User: How can a binder cover exposed hydrophobic side chains when acidic and basic groups crowd around them? That is the problem on this bacterial polymerase beta nucleotidyltransferase domain-containing protein.

Target sequence: MYKRKLSDMDKKEFINTISDIICLKKDMMFAYIFGSFISKDEFNDIDIGVYINDIEEGTILKYELELECELEAIIRIPVDVRIINNAPISFVYNILRNKVLILDNDKDLRSDFEGLIYKKYFDIQYLRNEYLREIVNAAI

Starting 68-residue minibinder: SIFEEAFALFEEARGDLEKVEAVMDEQGELLTAQKYKMPDAEYKKYKRELARIYFGLLREIAEAEARQ

Predicted starting complex, target first:
Amino acid sequence: MYKRKLSDMDKKEFINTISDIICLKKDMMFAYIFGSFISKDEFNDIDIGVYINDIEEGTILKYELELECELEAIIRIPVDVRIINNAPISFVYNILRNKVLILDNDKDLRSDFEGLIYKKYFDIQYLRNEYLREIVNAAI
Amino acid sequence: SIFEEAFALFEEARGDLEKVEAVMDEQGELLTAQKYKMPDAEYKKYKRELARIYFGLLREIAEAEARQ
Repeated sequence: MYKRKLSDMDKKEFINTISDIICLKKDMMFAYIFGSFISKDEFNDIDIGVYINDIEEGTILKYELELECELEAIIRIPVDVRIINNAPISFVYNILRNKVLILDNDKDLRSDFEGLIYKKYFDIQYLRNEYLREIVNAAI
Repeated sequence: SIFEEAFALFEEARGDLEKVEAVMDEQGELLTAQKYKMPDAEYKKYKRELARIYFGLLREIAEAEARQ
């Protein structure tokens, strides 16, 4: 495993380069950078979450791999692309907590997506906390 | 290991574009079904190995056809 360390200025330059490449993808509605690249001093790769219009389940892996290959050929840093249209609520919530928005071709769609994720995540947390409280009270 | 099994399937398909694509489709569906059921680092490692093998085989086929 190869850990990297970049200045904030160098990270911004990579973000801009990635944004310039992906803005040409007409089927990509919005995208985030997340993970250790933006949250920590050291990182192994650049994590990119993307929302793709009309994505088919059978094409997800090929799309991710092709975009990773295209980006890595230019920036020379490992990239992990995650199509997030149907990713688990907790996975997407963790992205939304600490991300950089790098593409936004449909602000209403993105706002609705983010809002639904927050709503569902907090509803799950509320139900889990109620269950745990009931268990503790019953044990007394 | 799961890498060795996928490698063997790709080796049987080497040079045949239709077979290489069929193996990739099958392996892609298997990995997609499992990607949130394994550690993230394991998923990334497997994904990179699949990409290396798959794109390598596509390149070999393209180079062979260019010589025709």

Expert: It has to bury nonpolar surface while leaving each charge either a partner or access to water. All structures and binding outcomes here are computed predictions rather than measurements.

User: What is the predicted effect of T32Q on binding?

Expert: Positive. In the binder's second helix, Thr32 only grazes target Glu57 and Leu61, while the longer Gln32 rests against Leu61. Binder Met24, Leu31 and Tyr43 each lose a contact, however, so the gain has no clear explanation. T32Q is carried forward.

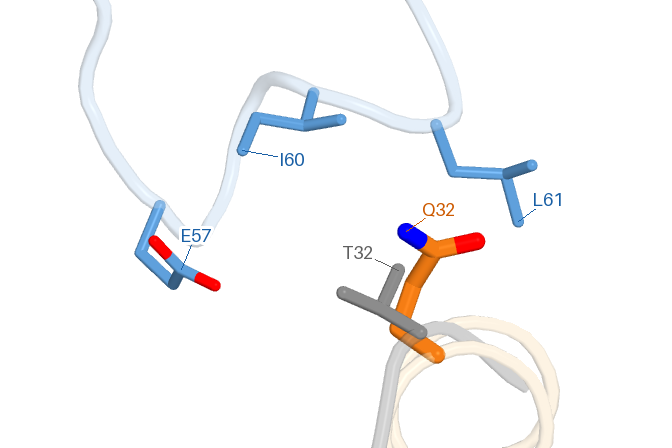
T32Q, with the old side chain in gray, the new in orange, and target Glu57, Ile60 and Leu61 in blue. In every panel, a dashed line is a polar contact in that particular model; only those that persist from model to model count as bonds in the text.

User: Is Y43K with R48F an upgrade over the best design so far?

Expert: No, it's a large predicted downgrade. In the binder's third helix, Tyr43 lies against target Arg82, and Arg48 forms a salt bridge with target Glu72. The variant has no reliable modelled placement. Putting a cation beside arginine and removing a charge pair could both contribute.

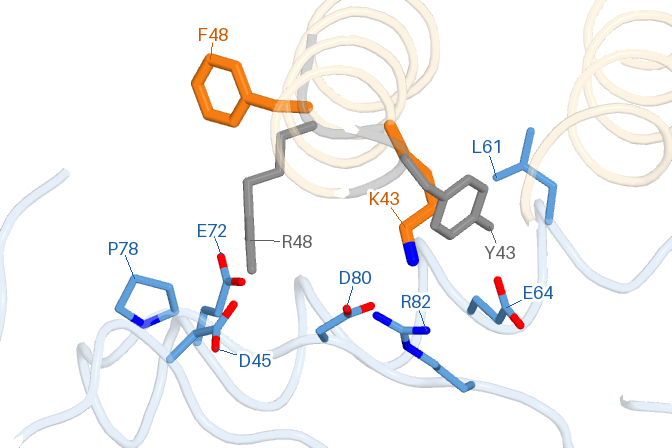
Y43K and R48F, with target residues including Glu64, Glu72 and Arg82.

User: What's the verdict on E21D with Y36M?

Expert: Unfavourable, with far weaker predicted binding. Binder Glu21, in the second helix, pairs with target Lys62, while the loop residue Tyr36 sits on target Ala87, Pro88 and Phe91. No trustworthy complex emerges afterwards. Aspartate may be too short, or methionine a poor substitute for a flat ring.

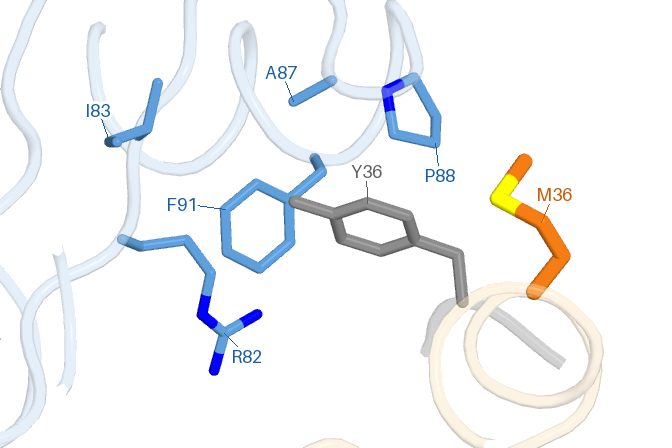
Y36M laid onto the earlier design's pose, near target Ala87, Pro88 and Phe91.

User: If we swap in K44E and K47D, does the binder hold on any differently?

Expert: Yes, it is predicted to lose much of its hold. In the third helix, binder Lys44 pairs with target Asp45 and Asp47, and binder Lys47 with target Glu64, Glu68 and Asp80. The variant cannot be placed with confidence, probably because acids would now face an acidic patch.

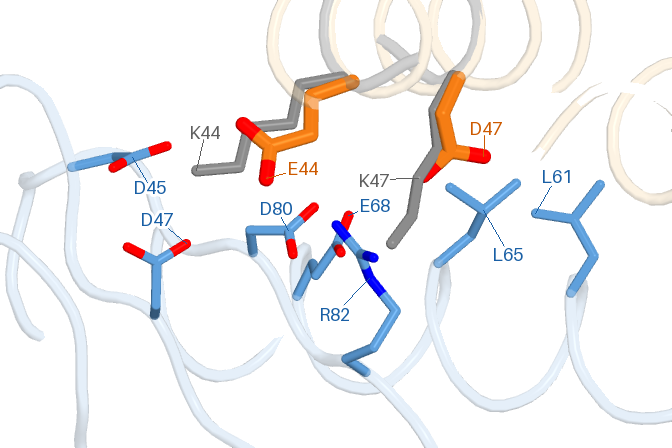
K44E and K47D overlaid on the earlier pose, with target Asp45, Asp47, Glu68 and Asp80.

User: What effect does K35R have?

Expert: A negative one on predicted binding. Binder Lys35, in the second helix, pairs with target Glu64 and lies against the like-charged Arg82. Arg35 merely brushes target Ile60, although binder Leu31, Gln32 and Tyr43 gain contacts. A bulkier cation may be harder to accommodate beside the target's arginine.

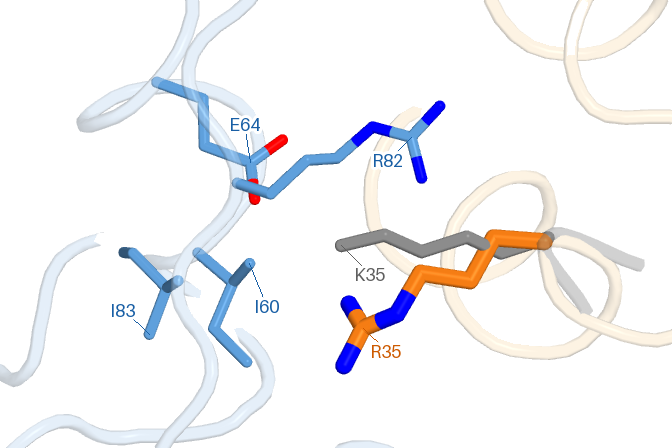
K35R beside target Ile60, Glu64 and Arg82.

User: Does Q32R with Y36V improve on the best design so far?

Expert: No, it's a downgrade in modelled binding. Binder Arg32 trades target Leu61 for a salt bridge with Glu57, but Val36 loses the tyrosine's contacts with target Ala87, Pro88 and Phe91. Binder Lys35 also parts from target Glu64. Uncovering the hydrophobic patch plausibly costs more than the new pair returns.

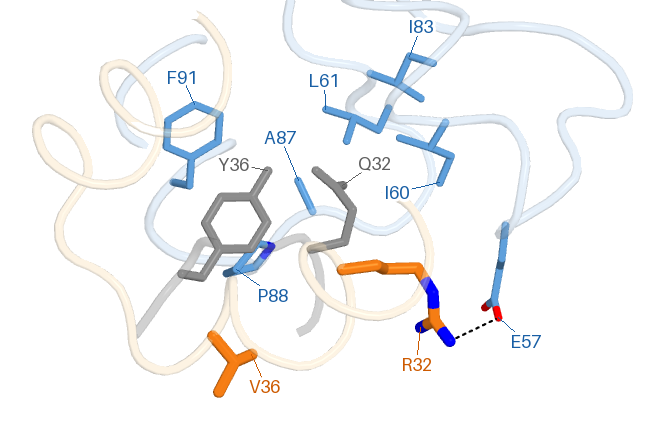
Q32R and Y36V, with target Glu57, Leu61, Pro88 and Phe91.

User: And the verdict on E29P?

Expert: Favourable: predicted binding improves greatly. Binder Glu29, in the second helix, has no lasting target contact, whereas Pro29 nestles against target Gly58. Binder Met24, Leu31 and Gln32 gain packing on target Lys62, Leu61 and Ile60, respectively, while binder Ala51 eases off target Leu65. Proline often bends a helix, which here may seat its neighbours better. E29P joins T32Q.

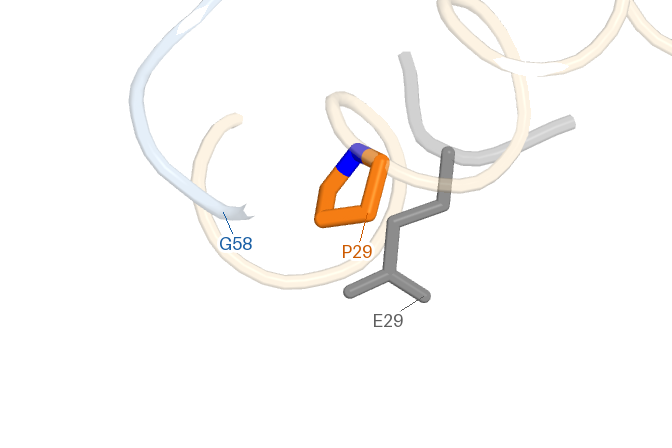
E29P next to target Gly58.

User: With G28I and Y36Q, does the grip change?

Expert: Yes, the predicted grip is far weaker. Binder Gly28, in the second helix, skims target Leu61, and binder Tyr36 covers the patch around target Pro88. The variant finds no convincing arrangement on the target. Isoleucine may crowd a close approach, and polar glutamine may suit that patch poorly.

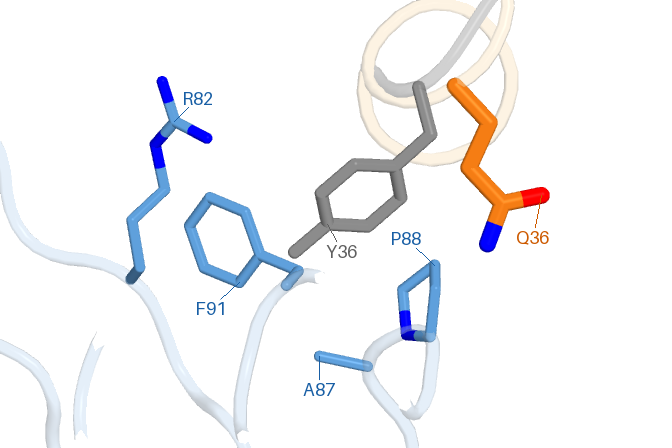
Y36Q superimposed on the earlier pose, near target Ala87, Pro88 and Phe91.

User: What is the expected effect of Y43L with K47R?

Expert: Negative, strongly so. Binder Tyr43 now makes only glancing contact, but Lys47 lies along target Leu61 and Leu65, pairs with nearby acids and hydrogen-bonds to the backbone of target Val81. The new contacts cannot be modelled reliably. Arginine's broad head may not fit there, though Y43L could share the blame.

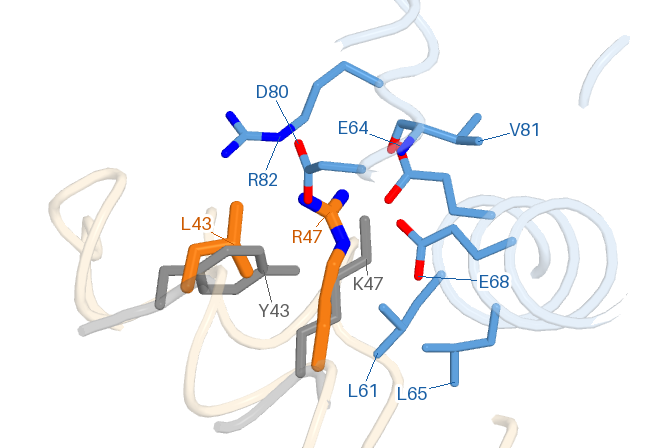
Y43L and K47R laid onto the earlier pose, with target Leu61, Glu68, Asp80 and Val81.

User: Is going back to threonine with Q32T an upgrade?

Expert: No, it's predicted to be a sideways move. Either side chain rests on target Ile60. Glutamine's earlier advantage seems to depend on its surroundings, which now include binder Pro29. The best design so far keeps Gln32.

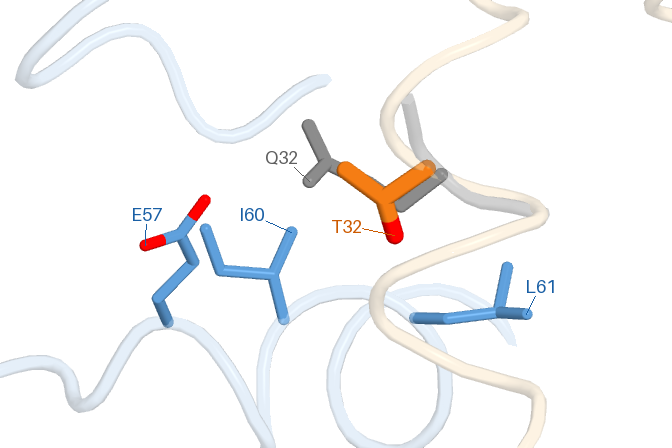
Q32T near target Glu57, Ile60 and Leu61.

User: What's the verdict on G28S with L31R?

Expert: Unfavourable, with weaker computed binding. Unlike glycine, binder Ser28 hydrogen-bonds to the target backbone at Glu57, Ile60 and Leu61, and binder Arg31 keeps the leucine's contact with Leu61. But Ser28 takes over target Gly58 from binder Pro29, and binder Lys35 and Lys47 lose some packing. The added hydrogen bonds may not repay the disturbed fit.

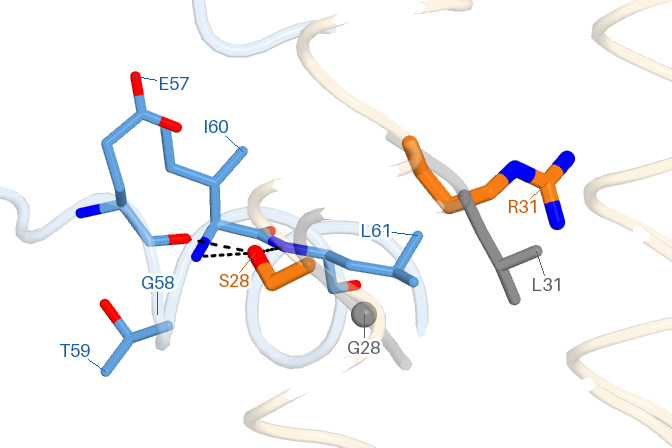
G28S and L31R along target residues Glu57 through Leu61.

User: If we swap in K35E and A51G, is the hold any different?

Expert: Yes, it is predicted to hold on better. Binder Lys35 pairs with target Glu64; Glu35 pairs with target Arg82 instead, despite remaining near Glu64. In the binder's third helix, Ala51 and Gly51 alike just graze target Leu65. The new charge pair is a plausible cause, but this round cannot separate the edits. Both are kept.

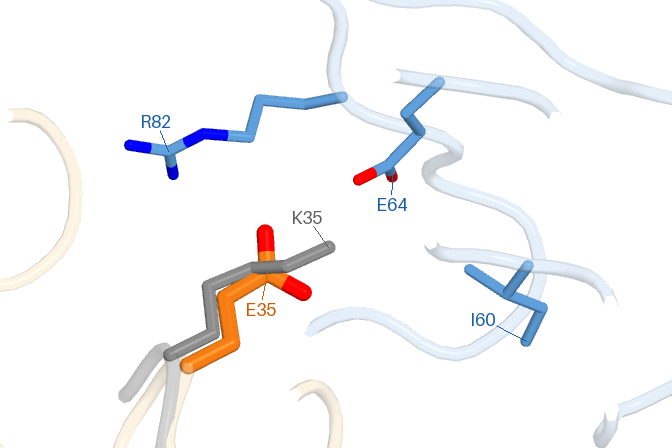
K35E with target Ile60, Glu64 and Arg82.

User: What's the effect of K47N?

Expert: Negative, by prediction. Binder Asn47 offers only a hydrogen bond to target Glu68. Gone are the salt bridges to target Glu64, Glu68 and Asp80, the bond to Val81's backbone and the packing on Leu61 and Leu65. Lysine probably suits this spot because its hydrocarbon stem crosses the leucines and delivers a charge to the acids.

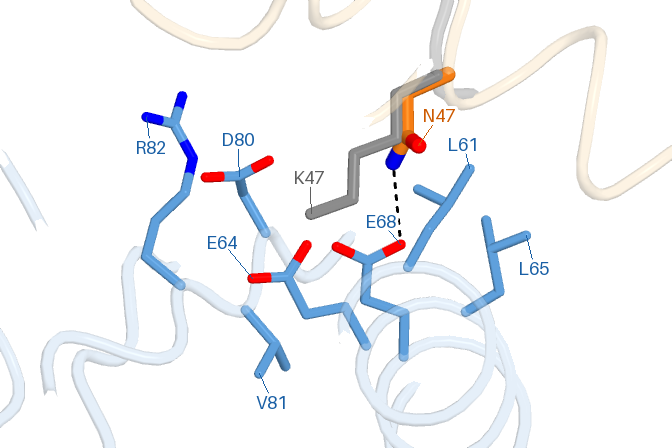
K47N among target Leu61, Glu64, Leu65, Glu68 and Asp80.

User: Is F55A a step up from the best design so far?

Expert: No, predicted binding stays about level. Binder Phe55, in the third helix, covers target Leu65, Glu66 and Cys69, while Ala55 scarcely reaches Cys69. The contacts don't explain why losing the ring costs so little. Phe55 stays.

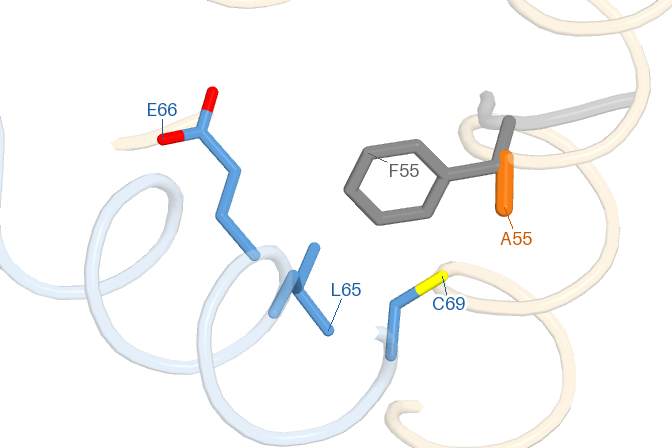
F55A facing target Leu65, Glu66 and Cys69.

User: What's the verdict on K44R with L50F?

Expert: Neutral. Predicted binding is essentially unchanged. Binder Arg44 keeps the bridges to target Asp45 and Asp47 and adds one to Asp80, but approaches target Arg82, which may cancel the benefit. In the same binder helix, Phe50 covers target Leu61 and Leu65 as Leu50 does. Neither edit is kept.

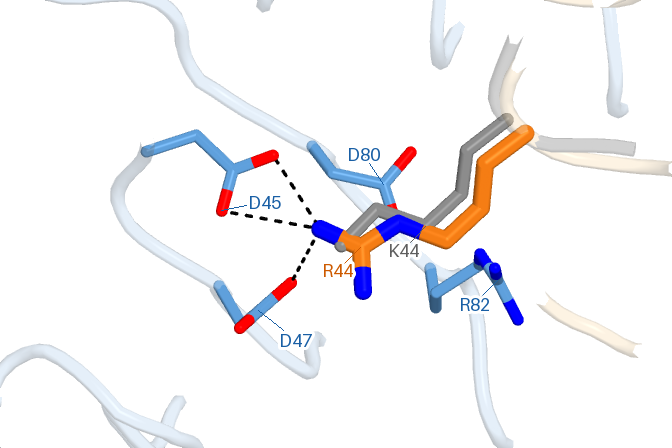
K44R with target Asp45, Asp47, Asp80 and Arg82.

User: Do Q32N and G51A change how the binder holds on?

Expert: Not really; the modelled hold is much as before. The shorter binder Asn32 keeps target Ile60 but loses Leu61, and binder position 51 still hardly meets target Leu65. Restoring alanine without evident cost hints that K35E drives the earlier gain, although Q32N clouds the comparison. Neither edit goes forward.

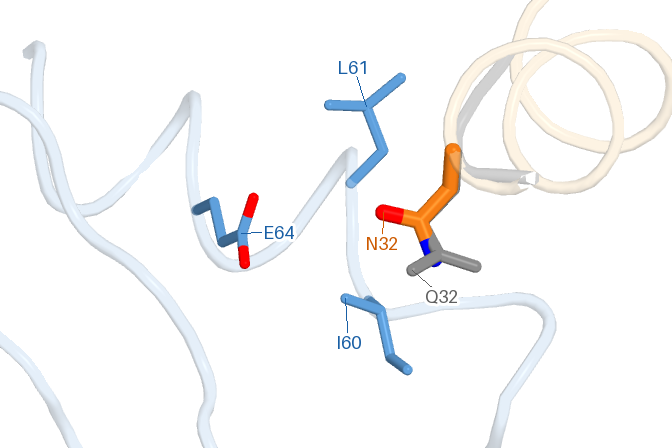
Q32N near target Ile60, Leu61 and Glu64.

User: What effect does Q32T with D40K have?

Expert: A strongly negative one on predicted binding. Binder Thr32 loosens the glutamine's packing on target Ile60 and Leu61. In the third helix, binder Asp40 pairs with target Arg82, and Lys40 puts a like charge there instead. Since Q32T alone is neutral in an earlier design, the charge reversal is the likelier cause.

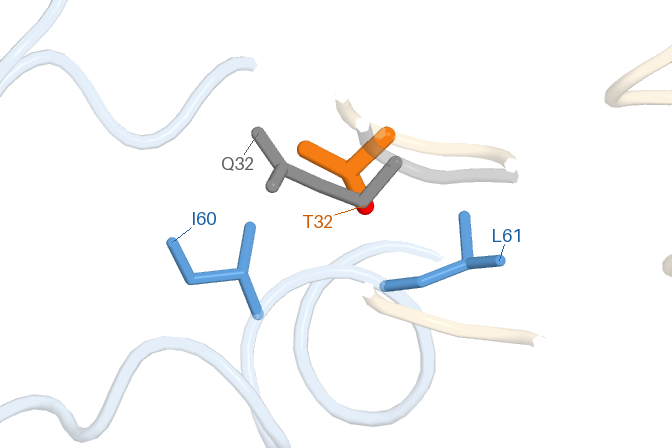
Q32T beside target Ile60 and Leu61.

User: Which design is best overall?

Expert: The one carrying E29P, T32Q, K35E and A51G. It is predicted to bind far better than the start, with a confidently modelled interface.

Its sequence: SIFEEAFALFEEARGDLEKVEAVMDEQGPLLQAQEYKMPDAEYKKYKRELGRIYFGLLREIAEAEARQ

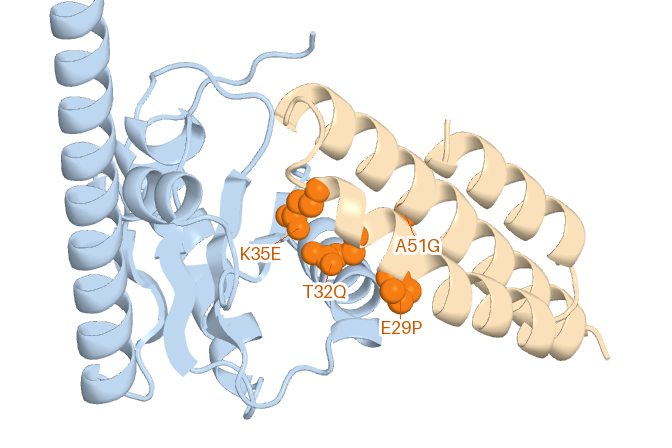
The final complex, with the target pale blue, the binder pale orange and side chains that differ from the start as orange spheres.

User: What does this target want from a binder?

Expert: The predictions favour charges matched patch by patch. The clearest case is binder Lys47, reaching across target leucines to Glu64, Glu68 and Asp80. Lysine or arginine at binder position 44 meets target Asp45 and Asp47, while binder Glu35 and Asp40 answer target Arg82. Binder Arg48 and Glu21 pair with target Glu72 and Lys62. Apart from Lys47, support for these choices comes from combined edits.

They also favour close nonpolar packing: binder Pro29 on target Gly58, binder Leu31 on target Leu61, and binder Tyr36 on target Ala87, Pro88 and Phe91. Binder positions 32, 50, 51 and 55 appear more forgiving.

The changes to avoid are acids facing the acidic patch, cations at binder positions 35, 40 or 43 near target Arg82, and replacements for binder Lys47. Every variant that replaces binder Tyr36 or enlarges Gly28 is also predicted to bind worse, though always alongside another edit, so the cautious choice is to keep the ring at 36 and glycine at 28.